A phenylalanine on a surface loop, with acidic and basic side chains around it, marks the site studied here. The target is an ArnR1-like winged helix-turn-helix domain-containing protein from Methanobrevibacter arboriphilus, and the binder is a nanobody. All structures and binding outcomes below are computed predictions, and none has been measured in an assay.

Target sequence: MDIKKDFHNEISFIKAGKYRSLIISDINDKFKTPTEISKSLKIPMRETSRALKELKDHDILEVLDETVKKGRLYKLTPKGFEILKILKNNKYF

Starting nanobody sequence: DVQLQASGGGSVQAGGSLRLSCVASQNILDINYMGWYRQVPGSQRERVALIDISDIRYAGSVEGRFTISRDNAKNSIYLQMNNLKPEDSAVYYCRARLGGYYWGQGTQVTVSS

Modelled complex:
Amino acid sequence: MDIKKDFHNEISFIKAGKYRSLIISDINDKFKTPTEISKSLKIPMRETSRALKELKDHDILEVLDETVKKGRLYKLTPKGFEILKILKNNKYF
Amino acid sequence: DVQLQASGGGSVQAGGSLRLSCVASQNILDINYMGWYRQVPGSQRERVALIDISDIRYAGSVEGRFTISRDNAKNSIYLQMNNLKPEDSAVYYCRARLGGYYWGQGTQVTVSS
Repeated sequence: MDIKKDFHNEISFIKAGKYRSLIISDINDKFKTPTEISKSLKIPMRETSRALKELKDHDILEVLDETVKKGRLYKLTPKGFEILKILKNNKYF
Repeated sequence: DVQLQASGGGSVQAGGSLRLSCVASQNILDINYMGWYRQVPGSQRERVALIDISDIRYAGSVEGRFTISRDNAKNSIYLQMNNLKPEDSAVYYCRARLGGYYWGQGTQVTVSS
């Protein structure tokens, strides 16, 4: 029997933001900088940074080097990656 | 808690090689990612290489010369450092992410001209 995790609040949060689902899907299982995300998704840096901060504040992604001001790497947390898999399985994309 | 034990530092001539090892106290398959950082006196720690199950990332200054790898059976990651330069001299730290951030003790690398 598969154990299903319920991330209802996190999924609602992701759906409420314009770019949140796109950003977590673009990161996927990789390390990415805001510039890489902005370029890949063609989203302005300001909006990319705002969404990254919001996702970080909800523990969906994390910053690897918090003391670095430019070129910070982001990665999905284990929680964020599980949410991404749920969103893909439900064809939310 | 994750405990990390780094080793393999030493002194070499420029152009030489060293291999760093870091052993984790927990199964590294449960760790989000691990990596190597380095620090010279008076500077912040800088990222050298990162590894998880799916991806590897290098600092531009070491790409092509350093190789990070993992051995799940030994709960270890490694940093093979080739073609070492004096600017690679630093204390090297292993780092792991599992809930929180955990650092190993540093291992000194000194590269002579």

Numbering runs sequentially along each chain and follows no antibody scheme. Every mutation is in the binder, and each round is compared with the running best, initially the starting nanobody.

Round 1 puts histidine in place of Tyr33 and arginine in place of Ile53. Tyr33, in CDR1, rests against target Phe31, Leu64 and Lys75, while Ile53, in CDR2, has no lasting contact. This form is predicted to grip the target more tightly and becomes the running best. His33 keeps Phe31 and Lys75 but leaves Leu64, Arg53 finds no steady partner, and binder Tyr37 loses its hydrogen bond to target Asp65. The contacts do not explain the gain, and neither mutation can be credited alone.

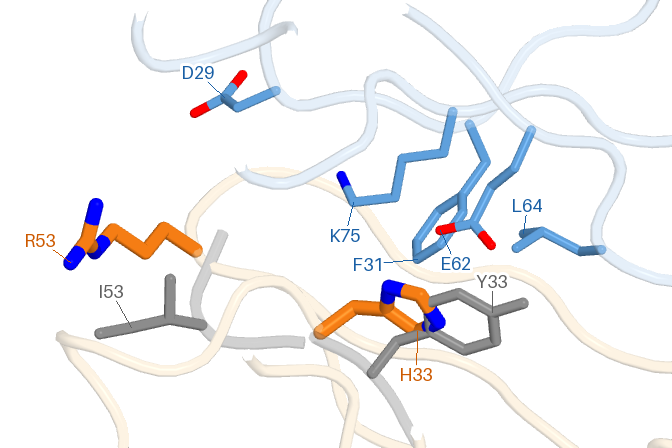
Histidine in place of Tyr33 and arginine in place of Ile53, with old side chains gray, new ones orange, and target residues, including Asp29, Phe31 and Lys75, blue. Here and below, any dashes link polar atoms that lie close in one sampled model; the text follows the consensus of the predictions, so the two can differ.

Round 2 tests lysine in place of Asn32, a CDR1 residue lying against target Lys75 and Pro78. The computed effect on binding is unfavorable, and the mutation is dropped. Binder Lys32 retains only Pro78, perhaps because a long, charged side chain fits poorly where a compact amide sits.

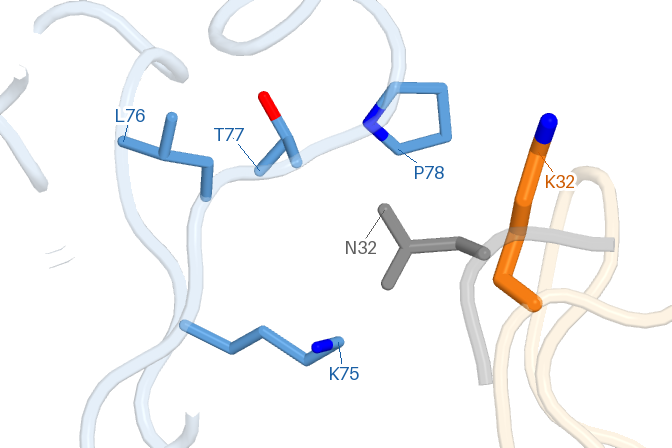
Lysine in place of Asn32, with target Lys75 and Pro78.

Round 3 combines glutamate in place of Asn32 with valine in place of Arg57. Asn32 meets target Lys75 and Pro78. Arg57, in CDR2, touches target Phe31 and Leu73, hydrogen-bonds to the Phe31 backbone and forms a salt bridge with Glu36. Carrying both, the binder is expected to attach less firmly, so neither is kept. Glu32 lies near the like charge of target Glu62, and Val57 preserves only the nonpolar contacts. Either could account for the loss.

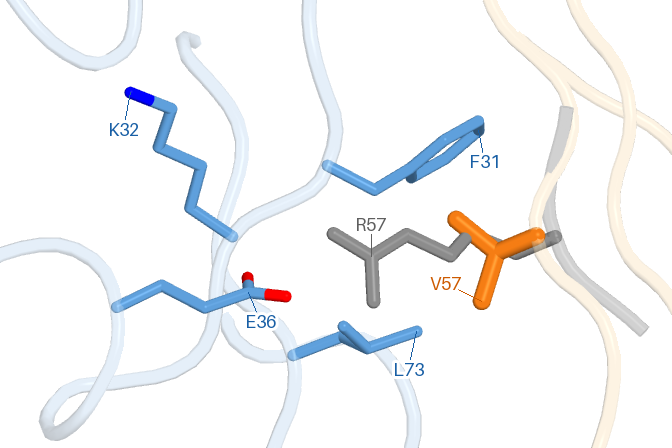
Valine in place of Arg57, with target Phe31, Glu36 and Leu73.

Round 4 introduces glutamate in place of His33, which sits against target Phe31 and Lys75. With this mutation, predicted binding weakens sharply, and histidine stays. The variant cannot be placed reliably on the target. Tyrosine and histidine both offer Phe31 a ring, which may matter more than a charge complementary to Lys75.

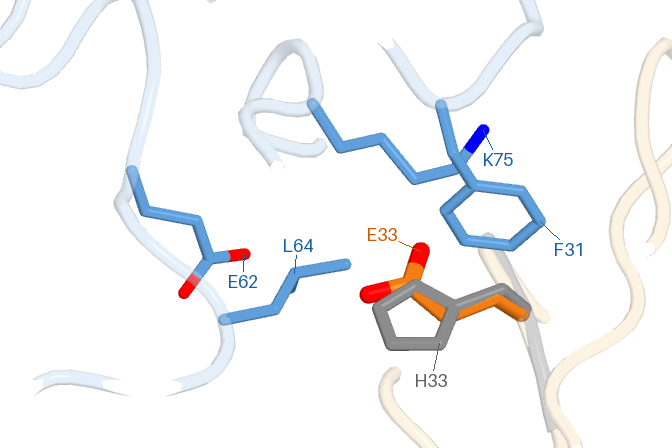
Glutamate in place of His33, overlaid on the earlier pose, with target Phe31 and Lys75.

Round 5 pairs tyrosine in place of Asp55 with valine in place of Arg57. Both original CDR2 residues touch target Phe31 and hydrogen-bond to its backbone; Asp55 also meets target Lys30, and Arg57 reaches Glu36 and Leu73. The pair greatly reduces modelled binding and is discarded. No dependable pose emerges, possibly because both backbone bonds are disturbed at once.

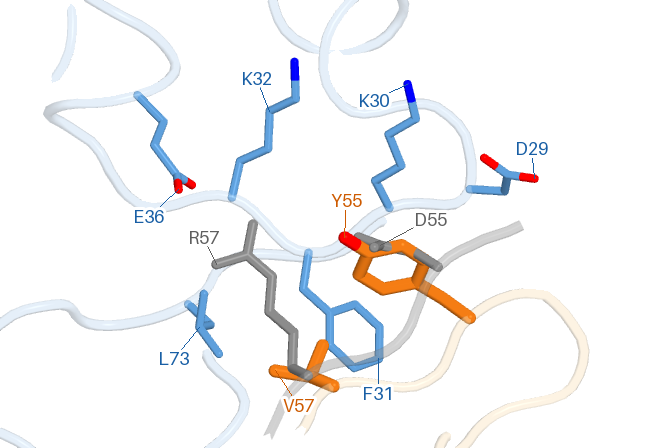
Tyrosine in place of Asp55 and valine in place of Arg57, with target Lys30, Phe31 and Glu36.

Round 6 places phenylalanine in place of Leu50 and valine in place of Ile51, both in CDR2. Leu50 leans on target Phe31, which Ile51 only grazes. This form is predicted to grip far less tightly and is set aside. Its position on the target is uncertain, and this round cannot separate the two effects.

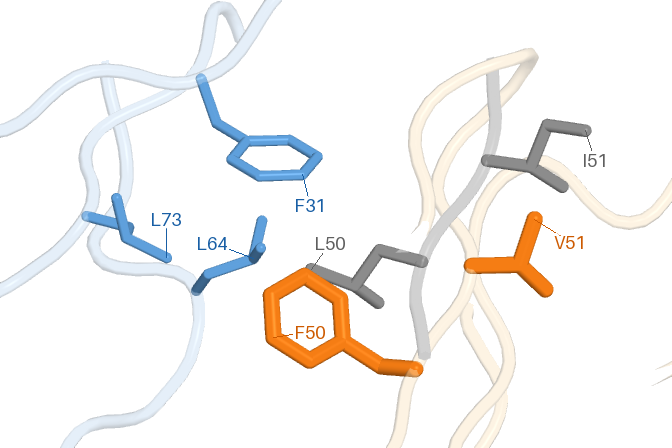
Phenylalanine in place of Leu50 and valine in place of Ile51, with target Phe31, Leu64 and Leu73.

Round 7 evaluates valine in place of Leu50, the neighbor of target Phe31. The computed call is strongly unfavorable, so leucine remains. No reliable complex is obtained; valine may be too short to fill the space beside the ring.

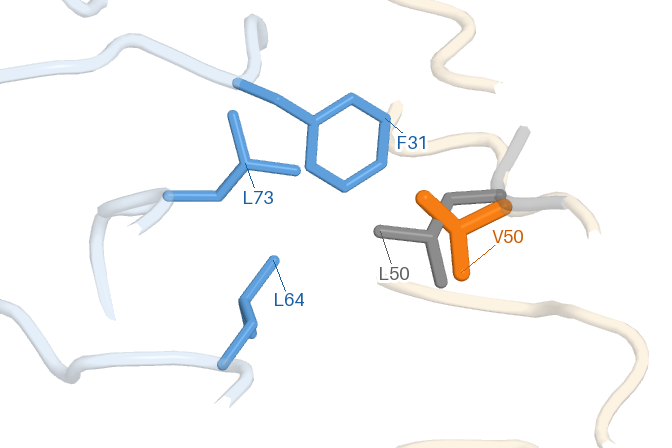
Valine in place of Leu50, overlaid on the earlier pose, with target Phe31, Leu64 and Leu73.

Round 8 brings phenylalanine in place of Ser54 and leucine in place of Arg57. Ser54, in CDR2, hydrogen-bonds to target Asp29, while Arg57 engages target Phe31, Glu36 and Leu73. Carrying these, the binder is expected to attach much less firmly, and both are dropped. The pose is unresolved. Neither new side chain can form hydrogen bonds or salt bridges, a plausible handicap beside these acidic residues.

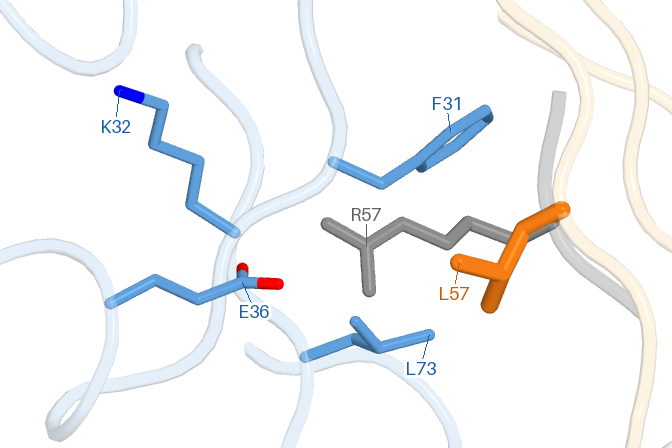
Leucine in place of Arg57, with target Phe31, Glu36 and Leu73.

Round 9 tries asparagine in place of Gly99, a CDR3 residue without steady target contact. With it, predicted binding improves, and Asn99 joins the running best. It too has no regular partner, so the contacts offer no explanation, although replacing a flexible glycine could influence the loop's shape.

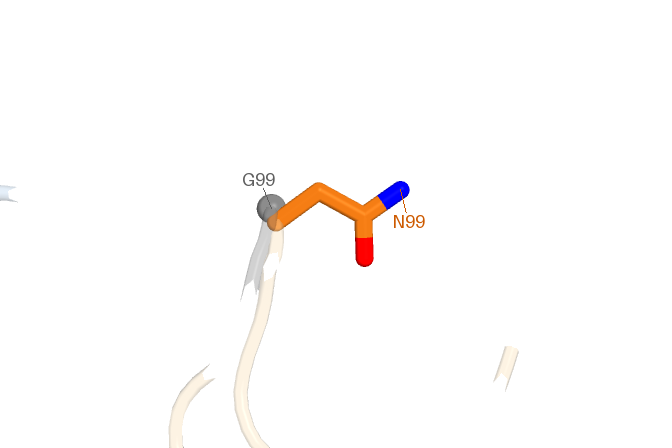
Asparagine in place of Gly99, with no target residue near enough to draw.

Round 10 examines phenylalanine in place of Leu50 alone, again beside target Phe31. The mutation cuts modelled binding severely and is not retained. No trustworthy pose results, suggesting that an aromatic ring is too bulky for this space.

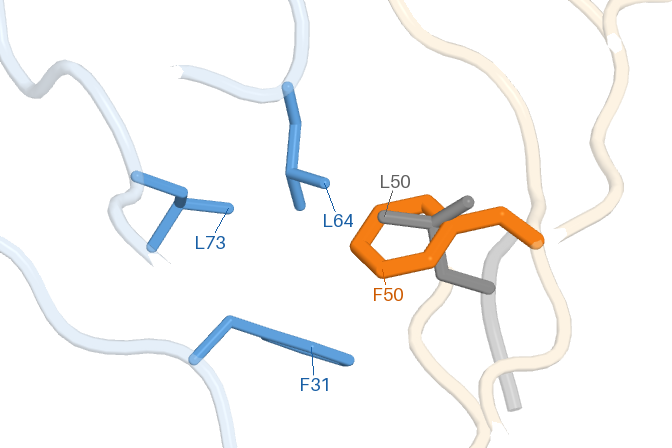
Phenylalanine in place of Leu50, with target Phe31, Leu64 and Leu73.

Round 11 uses tryptophan in place of Leu50 and tyrosine in place of Arg97. Leu50 contacts target Phe31, and Arg97, in CDR3, touches target Pro78 and forms a salt bridge with Glu62. This form is predicted to grip far less tightly, and the running best stands. With no settled pose, crowding at position 50 and loss of the charge pair are both possible causes.

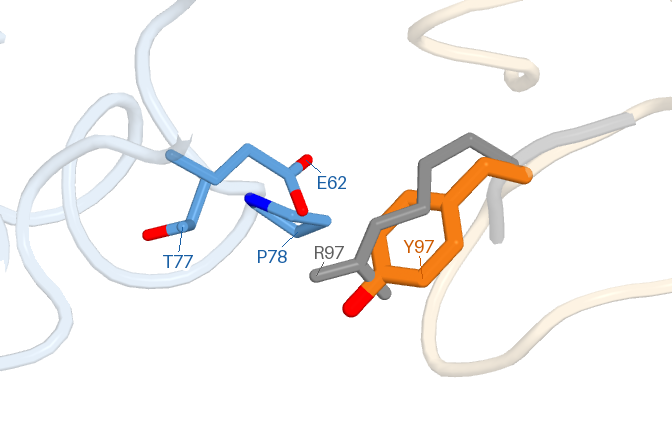
Tyrosine in place of Arg97, overlaid on the earlier pose, with target Glu62, Thr77 and Pro78.

Round 12 isolates valine in place of Ile51, which only brushes target Phe31. The computed effect is strongly unfavorable, and isoleucine stays. The binder cannot be positioned with confidence. So marginal a contact does not explain this; Ile51 may instead support CDR2 from within.

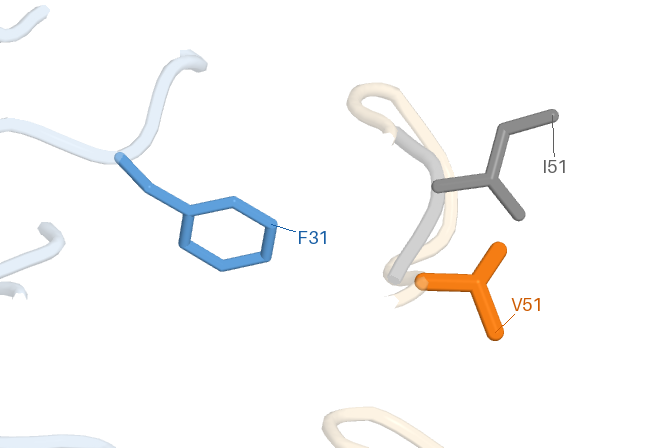
Valine in place of Ile51, with target Phe31.

Round 13 substitutes serine in place of Asp52, a CDR2 residue that touches target Phe31 and forms a salt bridge with Lys75. Carrying it, the binder is expected to attach much more firmly, and this becomes the running best. Ser52 keeps Phe31 and hydrogen-bonds to the backbone of target Asp29. Binder Arg53 now reaches Asp29 too, through packing and a backbone hydrogen bond, and binder Asn32 hydrogen-bonds to target Lys75. A small, neutral residue probably lets CDR2 settle against the acidic Asp29, outweighing the lost salt bridge.

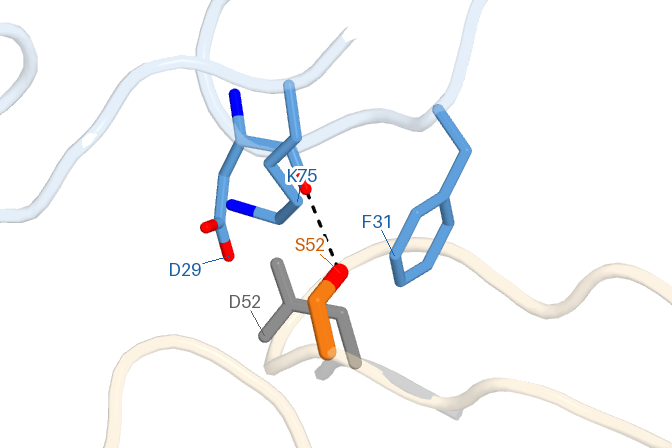
Serine in place of Asp52, with target Asp29, Phe31 and Lys75.

Round 14 joins lysine in place of Leu50 with asparagine in place of Asp55. Both original residues contact target Phe31, and Asp55 also bonds to its backbone and touches Lys30. With the pair, predicted binding weakens greatly, and neither is adopted. No credible pose is found. Burying a charge beside Phe31 could be costly, but the asparagine may also contribute.

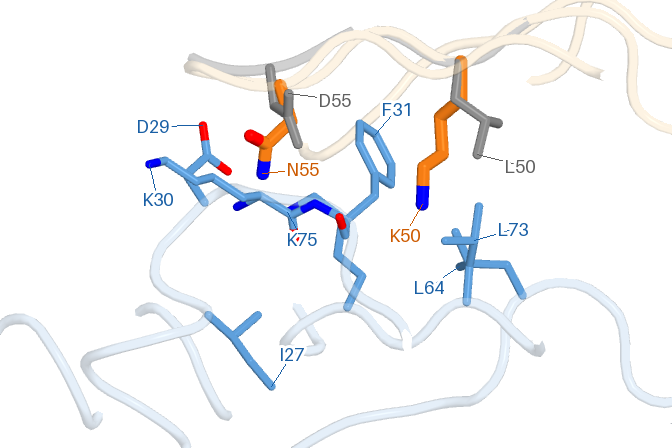
Lysine in place of Leu50 and asparagine in place of Asp55, overlaid on the earlier pose, with target Lys30 and Phe31.

Round 15 sets valine in place of Ser54, which now hydrogen-bonds to both the side chain and backbone of target Asp29. The mutation leaves modelled binding about as it was, and serine is retained. Val54 rests against Asp29 without those bonds, and binder Arg53 loses its backbone bond to the same residue. Packing may compensate, or these bonds may contribute little.

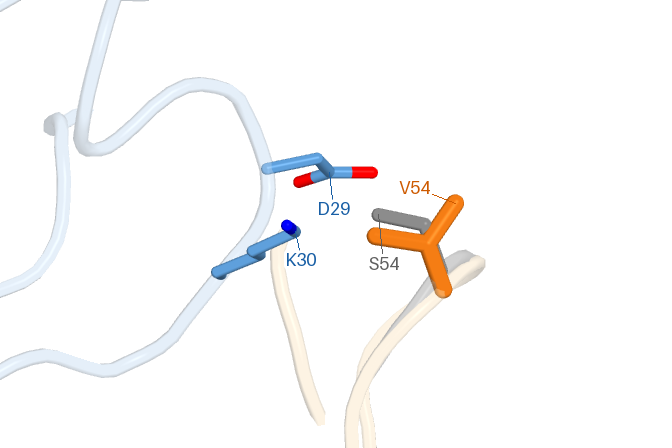
Valine in place of Ser54, with target Asp29 and Lys30.

Round 16 puts isoleucine in place of Leu50, against target Phe31. This form is predicted to grip about as tightly, and the running best is unchanged. Ile50 maintains the contact. Since it matches leucine in size, whereas valine and phenylalanine do not, the position seems to select for aliphatic side chains of this volume.

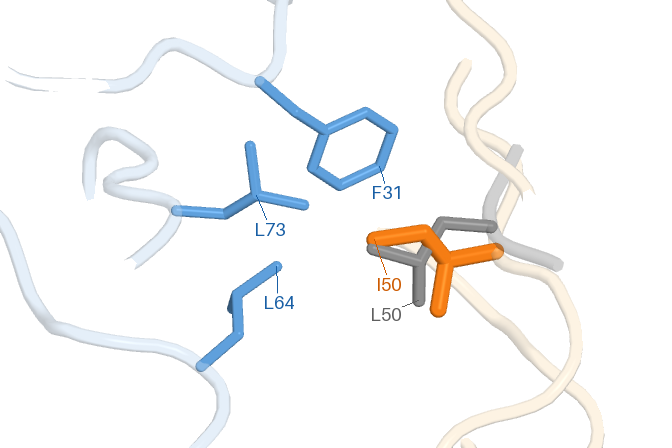
Isoleucine in place of Leu50, with target Phe31, Leu64 and Leu73.

Round 17 combines glycine in place of Arg53 with isoleucine in place of Tyr101. Arg53 now holds target Asp29 through a salt bridge, packing and a backbone hydrogen bond. Tyr101, in CDR3, lies against target Glu62 and hydrogen-bonds to it. The computed call is strongly unfavorable, and both are dropped. Gly53 scarcely reaches Asp29, and Ile101 has no steady contact. Releasing both acidic residues likely explains the loss, though their shares are unknown.

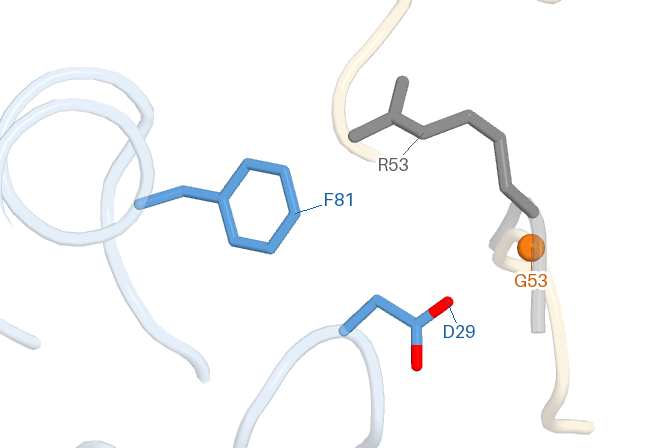
Glycine in place of Arg53, with target Asp29 and Phe81.

Round 18 tests glutamate in place of Asn32 alone. Here Asn32 hydrogen-bonds to target Lys75 and the Leu76 backbone, and touches Pro78. Carrying the mutation, the binder is expected to attach far less firmly, so asparagine stays. Glu32 gains a salt bridge with Lys75 but loses Leu76 and Pro78, while binder Ser52 and Arg53 lose their hydrogen bonds to target Asp29. Like lysine, this longer, charged residue appears to unsettle the fit.

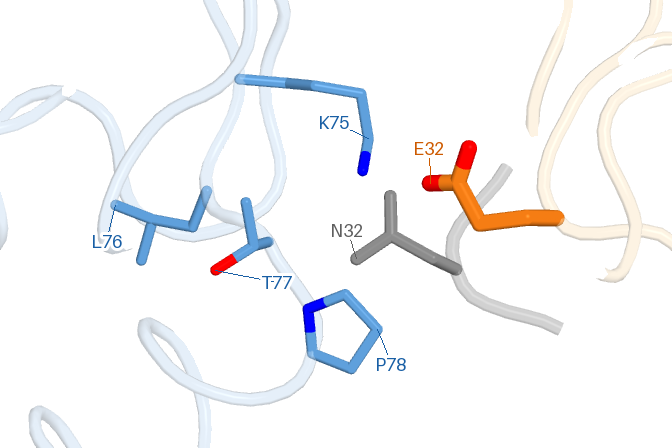
Glutamate in place of Asn32, with target Lys75, Leu76 and Pro78.

The best design overall is that of round 13, carrying His33, Ser52, Arg53 and Asn99. It is predicted to bind far better than the starting nanobody, with a confidently modelled interface.

Final nanobody sequence: DVQLQASGGGSVQAGGSLRLSCVASQNILDINHMGWYRQVPGSQRERVALISRSDIRYAGSVEGRFTISRDNAKNSIYLQMNNLKPEDSAVYYCRARLNGYYWGQGTQVTVSS

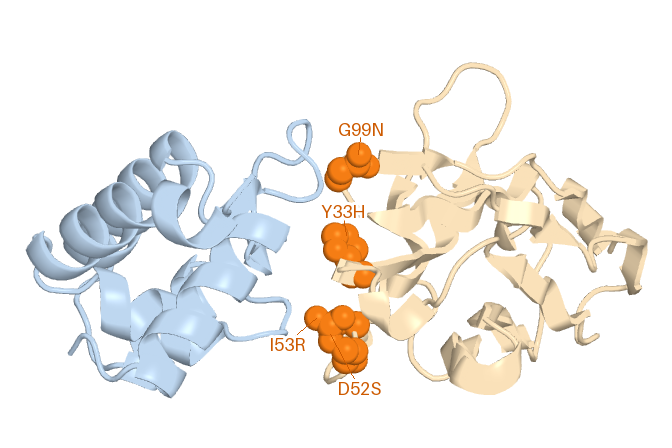
The whole final complex, with the target pale blue, the binder pale orange and side chains that differ from the start as orange spheres.

The predictions favor a binder that encloses target Phe31 with a ring at position 33 and leucine or isoleucine at 50, keeps Ile51, and bonds to the Phe31 backbone through Asp55 and Arg57. Toward target Asp29 they favor a small, neutral serine at 52 beside Arg53, with either serine or valine at 54. The compact amide of Asn32 suits target Lys75 and Leu76, and asparagine is preferred to glycine at 99 for reasons the contacts do not reveal.

The favored design also meets the target's other acidic residues, pairing binder Arg47 with Asp65, Arg57 with Glu36, and Arg97 and Tyr101 with Glu62, though none of these positions is tested alone. The predictions disfavor smaller or aromatic residues at 50, shortening Ile51, lysine at 32, and acidic residues at 32, 33 or 52, even where these can form a salt bridge with target Lys75.